# Molecular recognition between a minibinder and a phosphotransferase EIIB domain

The target is the phosphotransferase system EIIB component type 2/3 domain-containing protein from Erysipelotrichaceae.

Target sequence, which may be one domain of the protein: MKKIILLCIHGMSAHLIAQKLQEALPETEIISMGIEQLAINDEISQILLAPQIRYCENELKNTYPNILIQVISMDNYASMDVMGIIEECKI

Starting minibinder: MEETRALIARAKRMIRETKREIRRAKHSPASTERELRRLRFRLANLRIDLAILKRELRKEIAEAQ

Predicted complex (target, then binder):
Amino acid sequence: MKKIILLCIHGMSAHLIAQKLQEALPETEIISMGIEQLAINDEISQILLAPQIRYCENELKNTYPNILIQVISMDNYASMDVMGIIEECKI
Amino acid sequence: MEETRALIARAKRMIRETKREIRRAKHSPASTERELRRLRFRLANLRIDLAILKRELRKEIAEAQ
């Protein structure tokens, strides 16, 4: 089963976005979590970064070279455009 | 719609608490510049999150009409 993390700072808008993504992707597990609580295992195929933590992109790519790291654009994130996020992040 | 309102209320509470922490840090000789930067970064991100939540609530109200 495919498992995707939506990584954020405070998790309030990310919570709603994760719910909307989960509804659109019933066969994928969508988990939102804060950057300070990031827990990676072999089941994680992709990490989506909230735009506010874009600064973490290079560090995460270096730490987890086998995980697809994608930053969500502020436009798609702020509008909670689930289909736009799916296309942009190649989900 | 009730969940979005609840998240907005939570964001507003966290903003108020963070502002209080910043005020206390400014008046404390024990506070470091690093801690103030952390608190200000937290406040800035909470304000962004609040704005996003408010935008979503407006869309939910419009869709209900």
């Amino acid at each position: 089963m495919k498992k995707i993390i939506l990584l954020c700072i405070h998790g309030m808008s990310a919570h709603l976005i994760a719910q909307k993504l989960q509804e659109a992707l019933p066969e994928t597990e969508i988990i939102s979590m804060g950057i300070e609580q990031l827990a990676i295992n072999d089941e994680i195929s992709q990490i989506l970064l909230a735009p506010q933590i874009r600064y973490c992109e290079n560090e995460l790519k270096n730490t987890y070279p086998n995980i697809l790291i994608q930053v969500i654009s502020m436009d798609n994130y702020a509008s909670m455009d689930v289909m736009g996020i799916i296309e942009e992040c190649k989900i | 719609m009730e969940e979005t309102r609840a998240l907005i209320a939570r964001a507003k509470r966290m903003i108020r608490e963070t502002k209080r922490e910043i005020r206390r840090a400014k008046h404390s000789p024990a506070s470091t510049e690093r801690e103030l930067r952390r608190l200000r970064f937290r406040l800035a991100n909470l304000r962004i999150d609040l704005a996003i939540l408010k935008r979503e609530l407006r869309k939910e109200i419009a869709e209900a009409q």

Every structure and binding effect described here is a computed prediction, not a measurement.

## Helix 2 and the target's Lys20, His10 and Ser79

Should the edit E56L be made in the starting design, which serves as the first baseline, recognition of the target is predicted to deteriorate sharply. Glu56, on the binder's helix 2, forms a salt bridge with the target's Lys20 and rests against its Met80. Leucine could suit a methionine neighbour, but it offers lysine no opposite charge, and the variant cannot be placed reliably on the target. The lost charge pair is a plausible cause.

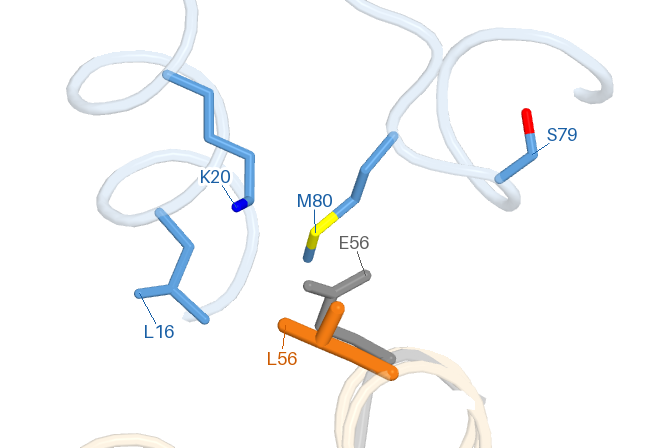
The E56L edit beside target Leu16, Lys20, Ser79 and Met80, with the old side chain in gray, the new one in orange and the target's residues in blue. Throughout, dashed lines are the polar contacts of just the one model drawn; only those that persist from model to model count as bonds in the text.

The R42H variant's predicted engagement with the target fades. Arg42, also on helix 2, lies against His10 in a target loop, and the incoming histidine meets the same residue. Arginine's long, flexible chain and flat guanidinium group may cover that ring better than a shorter side chain can, although the contacts alone do not explain the decline.

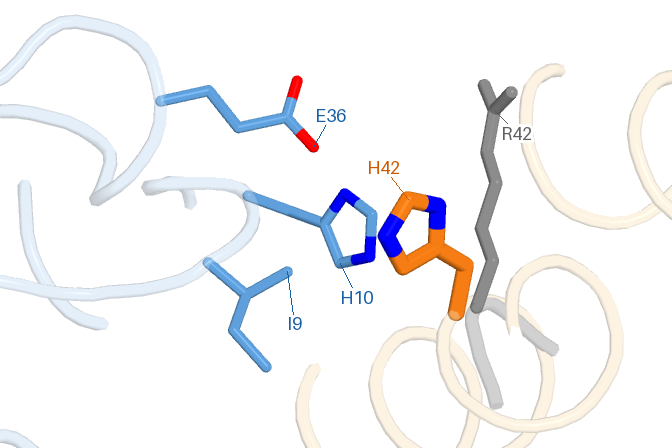
The R42H edit with target Ile9, His10 and Glu36.

R55A in the binder leaves predicted binding about as it is. Arg55 on helix 2 leans on the target's Ser79, whereas alanine makes no lasting contact. A residue can evidently touch the target and still contribute little. None of these edits is kept, and the starting design remains the baseline.

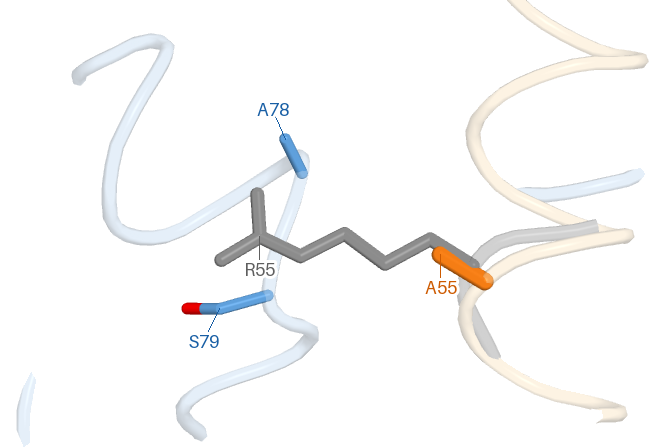
The R55A edit with target Ala78 and Ser79.

## The target's Met12–Leu16 patch and the two binder helices

For L7F, predicted affinity improves over the baseline. Leu7, on the binder's helix 1, sits against Met12 and Leu16 of a target helix. Phenylalanine keeps both partners and also reaches the target's His15. Its broad ring probably covers more of this largely nonpolar patch, and aromatic rings pair well with both methionine and histidine. The edit is carried forward, and the Phe7 design becomes the baseline.

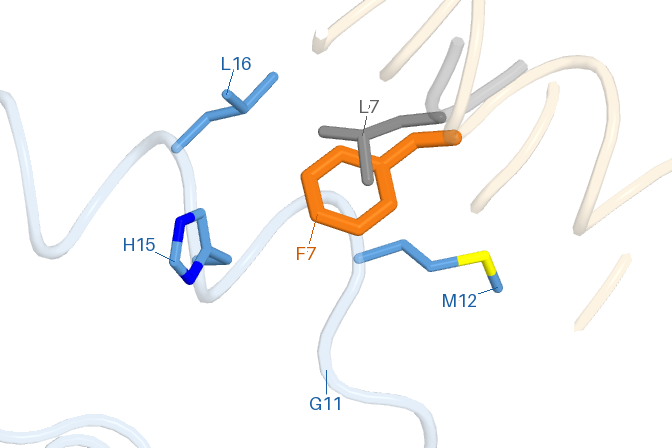
The L7F edit with target Gly11, Met12, His15 and Leu16.

With R55A added to this baseline, the binder is expected to bind about as before. Shortening the side chain again removes its contact with the target's Ser79, and that contact seems just as dispensable with Phe7 present. Arg55 stays.

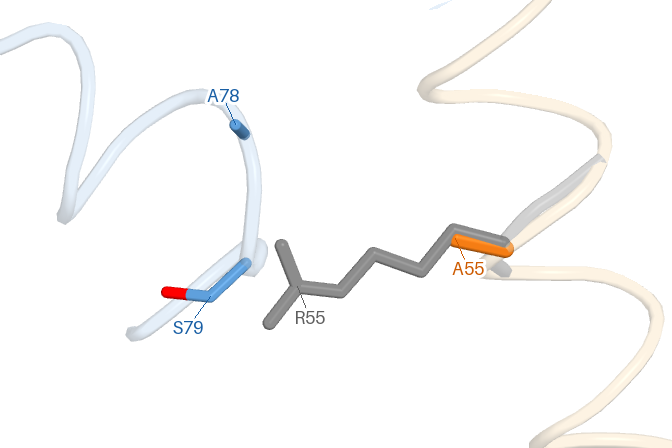
The R55A edit on the Phe7 design, with target Ala78 and Ser79.

Predicted binding with T4M worsens greatly. Thr4 lies one turn of helix 1 before Phe7 and touches the target's Leu16. With methionine there, the model finds no dependable arrangement of the complex, so there are no new contacts to interpret. The longer chain may crowd a space that fits compact threonine. A nonpolar neighbour on the target does not guarantee that a larger nonpolar residue is welcome, and Thr4 is retained.

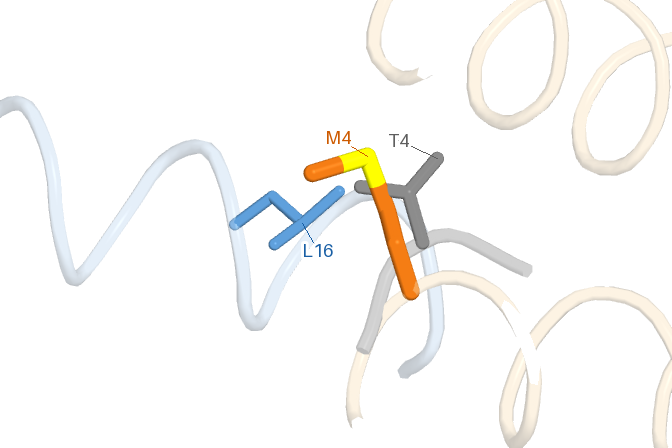
The T4M edit with target Leu16.

Should N45Q be made, recognition of the target is expected to deteriorate. Asn45 on helix 2 nestles against the target's loop residues Ile9 and Gln52, and glutamine meets the same partners, so the contacts give no clear reason. The side chains share an amide and differ by a methylene group, which suggests that reach or flexibility matters here. The baseline keeps asparagine.

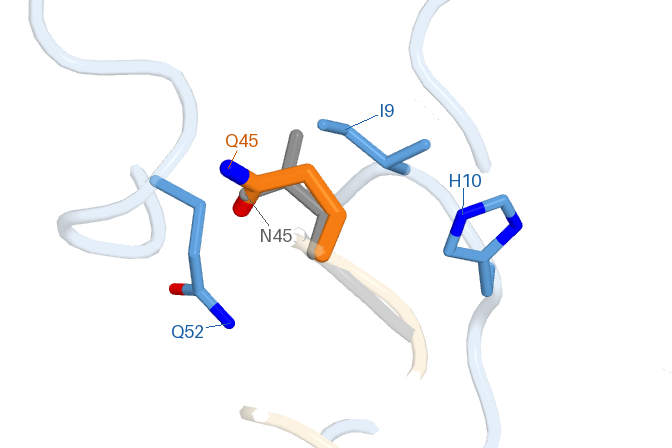
The N45Q edit with target Ile9, His10 and Gln52.

The E33G variant's engagement with the target likely remains steady. Position 33 belongs to the binder's helix 2 but lies away from the interface, and neither glutamate nor glycine holds a contact with the target. Glycine generally destabilizes helices, yet no such cost shows in the binding prediction. The edit is not adopted.

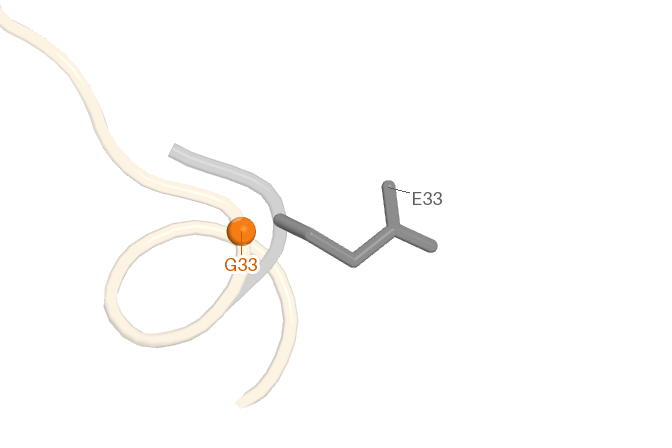
The E33G edit, with no target residue close enough to be drawn.

F7G in the binder greatly weakens predicted binding. The ring that spans the target's Met12, His15 and Leu16 is gone, and glycine only grazes Met12. Nearby, binder Glu3 loses its hydrogen bond to His15 and its contact with Leu16. On helix 2, Phe41 gains contact with the target's Ile9 and Asp49 with its Ser13, but these do not compensate.

The order at position 7, phenylalanine over leucine and far over glycine, suggests that covering this patch matters. Glycine may also loosen helix 1. Phe7 remains in the baseline.

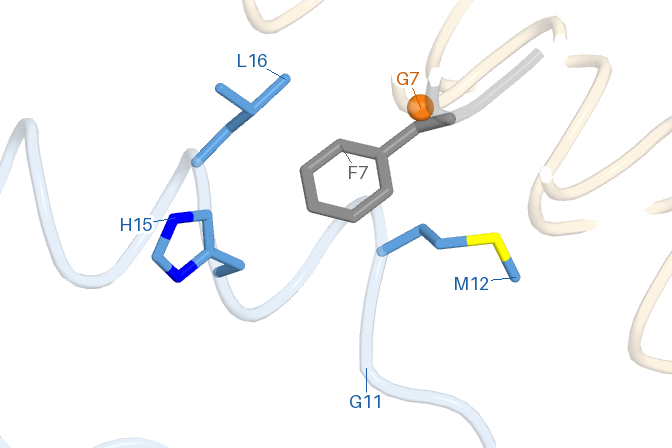
The F7G edit with target Gly11, Met12, His15 and Leu16.

## Around the target's Leu16, Gln19 and Lys20

For E56Y, predicted affinity falls far below the baseline. Tyrosine at this helix 2 position lies against the target's Leu16, Lys20 and Met80, and it forms a hydrogen bond with Lys20. That looks richer than glutamate's set of contacts, but a neutral hydroxyl group cannot make a salt bridge. Together with the leucine result, this suggests that the site needs negative charge more than added surface. Glu56 stays.

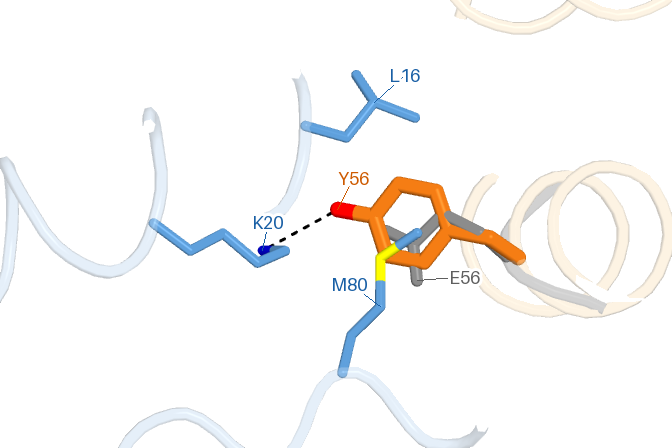
The E56Y edit with target Leu16, Lys20 and Met80.

Carrying E3L, the binder is predicted to bind the target more readily. Glu3, near the start of helix 1, makes hydrogen bonds to the target's His15 and Gln19 and touches its Leu16. Leucine gives up the hydrogen bonds and keeps only the Leu16 contact.

Hydrogen bonds at the edge of an interface compete with water and often yield little, while a charged group pays a price for being partly buried. Leucine against leucine is plausibly the better bargain. The edit is carried forward, so the baseline now holds both Leu3 and Phe7.

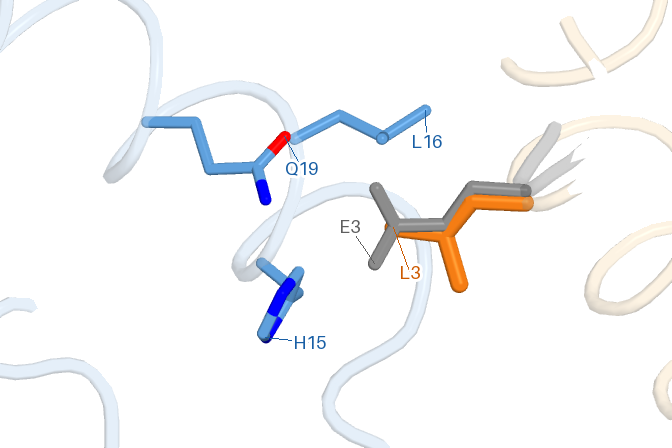
The E3L edit with target His15, Leu16 and Gln19.

Predicted binding with K59R holds. Lys59, toward the far end of helix 2, donates a hydrogen bond to the backbone of the target's Ser79. Arginine loses that bond and brings its positive charge close to the target's Lys20. Both changes look unfavorable, yet the outcome hardly moves, perhaps because water screens the charges at this peripheral site. The baseline retains lysine.

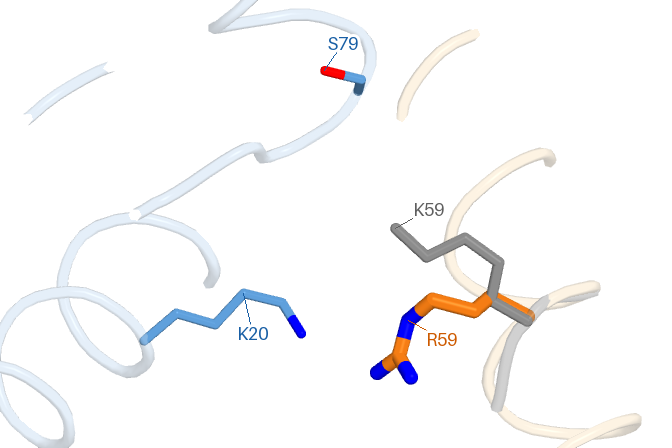
The K59R edit with target Lys20 and Ser79.

## Helix 2 along the target's Ser13 and Tyr77–Met80

Should D49Y be made, recognition of the target is predicted to deteriorate severely. Asp49, in the middle of helix 2's binding face, forms a hydrogen bond with the target's Ser13, where a target helix begins. Small acidic groups generally suit the amino end of a helix. Tyrosine removes the carboxylate and adds a bulky ring, and no trustworthy bound structure emerges. Lost polar pairing, crowding or both could be responsible, and aspartate is kept.

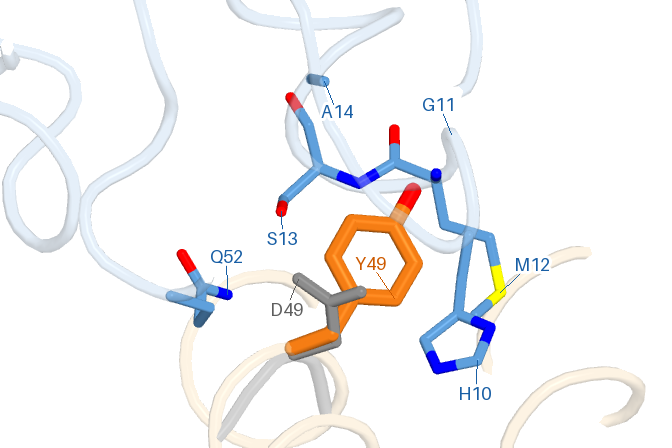
The D49Y variant laid onto the earlier design's pose, with target His10, Gly11, Met12, Ser13, Ala14 and Gln52.

The R55V variant's predicted engagement with the target is essentially unchanged. Like alanine, valine fails to maintain arginine's contact with the target's Ser79. A branched, nonpolar side chain seems to find nothing to exploit here, and the baseline stays as it is.

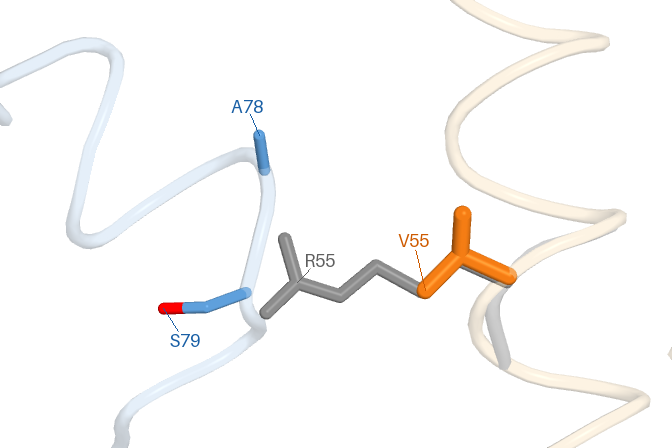
The R55V edit with target Ala78 and Ser79.

E56V in the binder weakens predicted binding by a wide margin. Valine still touches the target's Met80 but has no link to its Lys20, so the nonpolar contact alone appears insufficient. Leucine, tyrosine and valine differ in size and shape, yet all lack the negative charge and all fare far worse. The salt bridge is the simplest common explanation, and Glu56 is retained.

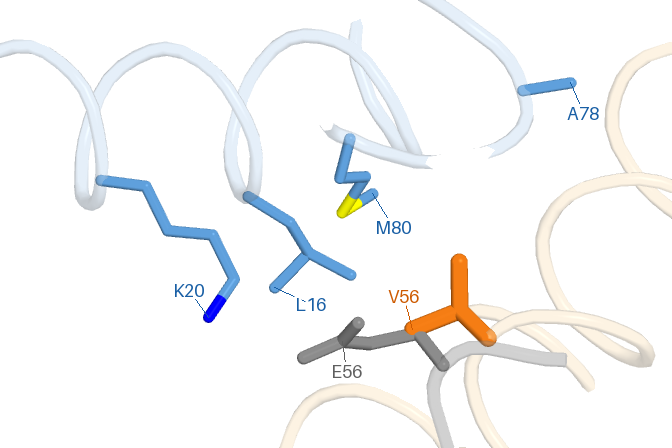
The E56V edit with target Leu16, Lys20, Ala78 and Met80.

For R55K, predicted affinity shows no real departure from the baseline. Lysine preserves the positive charge but merely brushes the target's Ala78 and Ser79, where arginine rests against Ser79. Keeping the charge makes no more difference than removing it, which fits a position on the rim of the interface. The edit is not taken up.

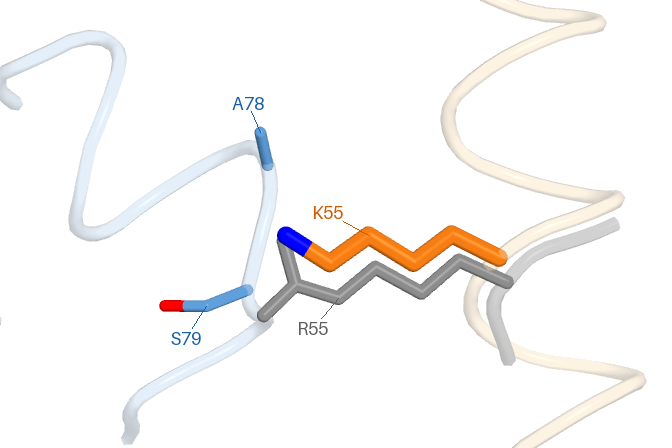
The R55K edit with target Ala78 and Ser79.

With I52Q, the binder is expected to bind the target far less readily. Ile52 on helix 2 fits against the target's Ser13, Tyr77 and Ala78, bridging separate stretches of the target chain. Glutamine replaces this branched hydrocarbon with a flexible polar chain, and the variant's position on the target becomes uncertain. The site probably needs a snug nonpolar group, since an amide shielded from water is costly unless it finds hydrogen-bond partners. Isoleucine stays.

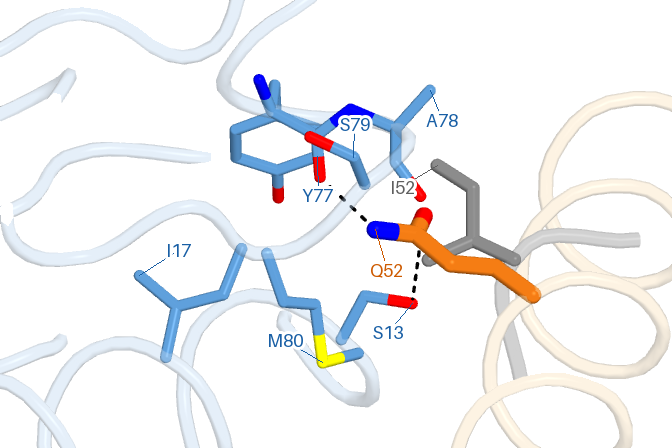
The I52Q edit with target Ser13, Ile17, Tyr77, Ala78, Ser79 and Met80.

Predicted binding with R55A holds on the baseline bearing Leu3 and Phe7. The contact with the target's Ser79 disappears once more without evident cost, as it does on the earlier baselines. The edit brings no gain either, so Arg55 remains.

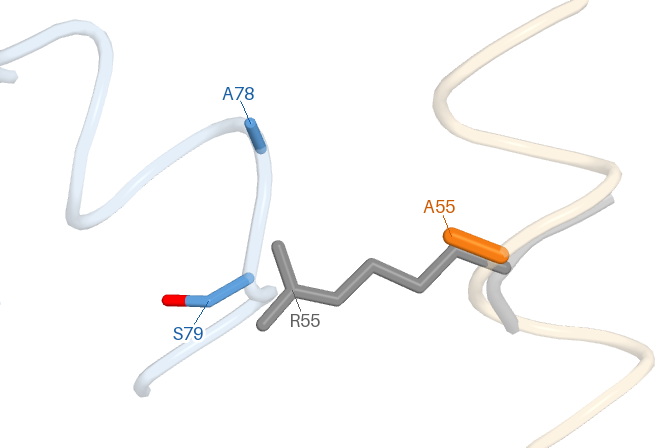
The R55A edit on the Leu3 and Phe7 design, with target Ala78 and Ser79.

## The interface as a whole

The best design combines E3L and L7F, both on helix 1. It is predicted to bind better than the starting design, and its interface is modelled with confidence.

Final minibinder: MELTRAFIARAKRMIRETKREIRRAKHSPASTERELRRLRFRLANLRIDLAILKRELRKEIAEAQ

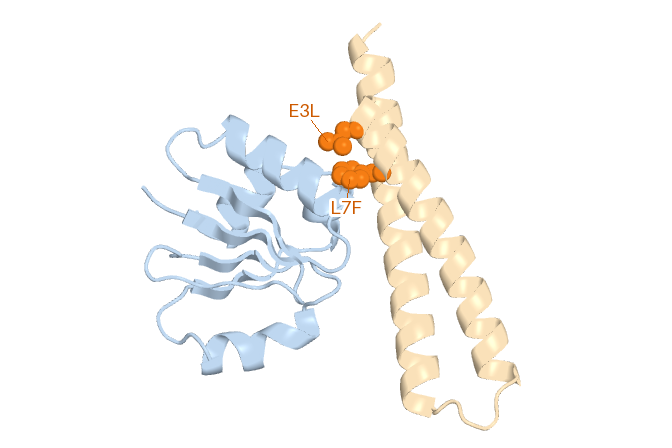
The whole final complex, with the target in pale blue, the binder in pale orange and the side chains changed by E3L and L7F as orange spheres.

On helix 1, the predictions favor nonpolar coverage of the target's Met12, His15 and Leu16. Binder position 7 does best with an aromatic ring, and position 3 prefers leucine to a hydrogen-bonding glutamate. Between them, position 4 favors compact threonine over methionine. The binder's Arg10 and Ala11 also touch Met12, but their preferences are untested.

On helix 2, the predictions favor the residues already present: a small acid at 49 for the target's Ser13, a branched nonpolar side chain at 52 against its Tyr77 and Ala78, and a negative charge at 56 for its Lys20. By smaller margins, they prefer Arg42 to histidine beside the target's His10, and Asn45 to glutamine beside its Ile9 and Gln52. Binder positions 33, 55 and 59 tolerate the replacements tried, without gain.

The changes to avoid, by these predictions, are stripping the side chain from position 7, adding bulk at 4 or 49, making 52 polar, and neutralizing 56, even with a residue that touches more of the target.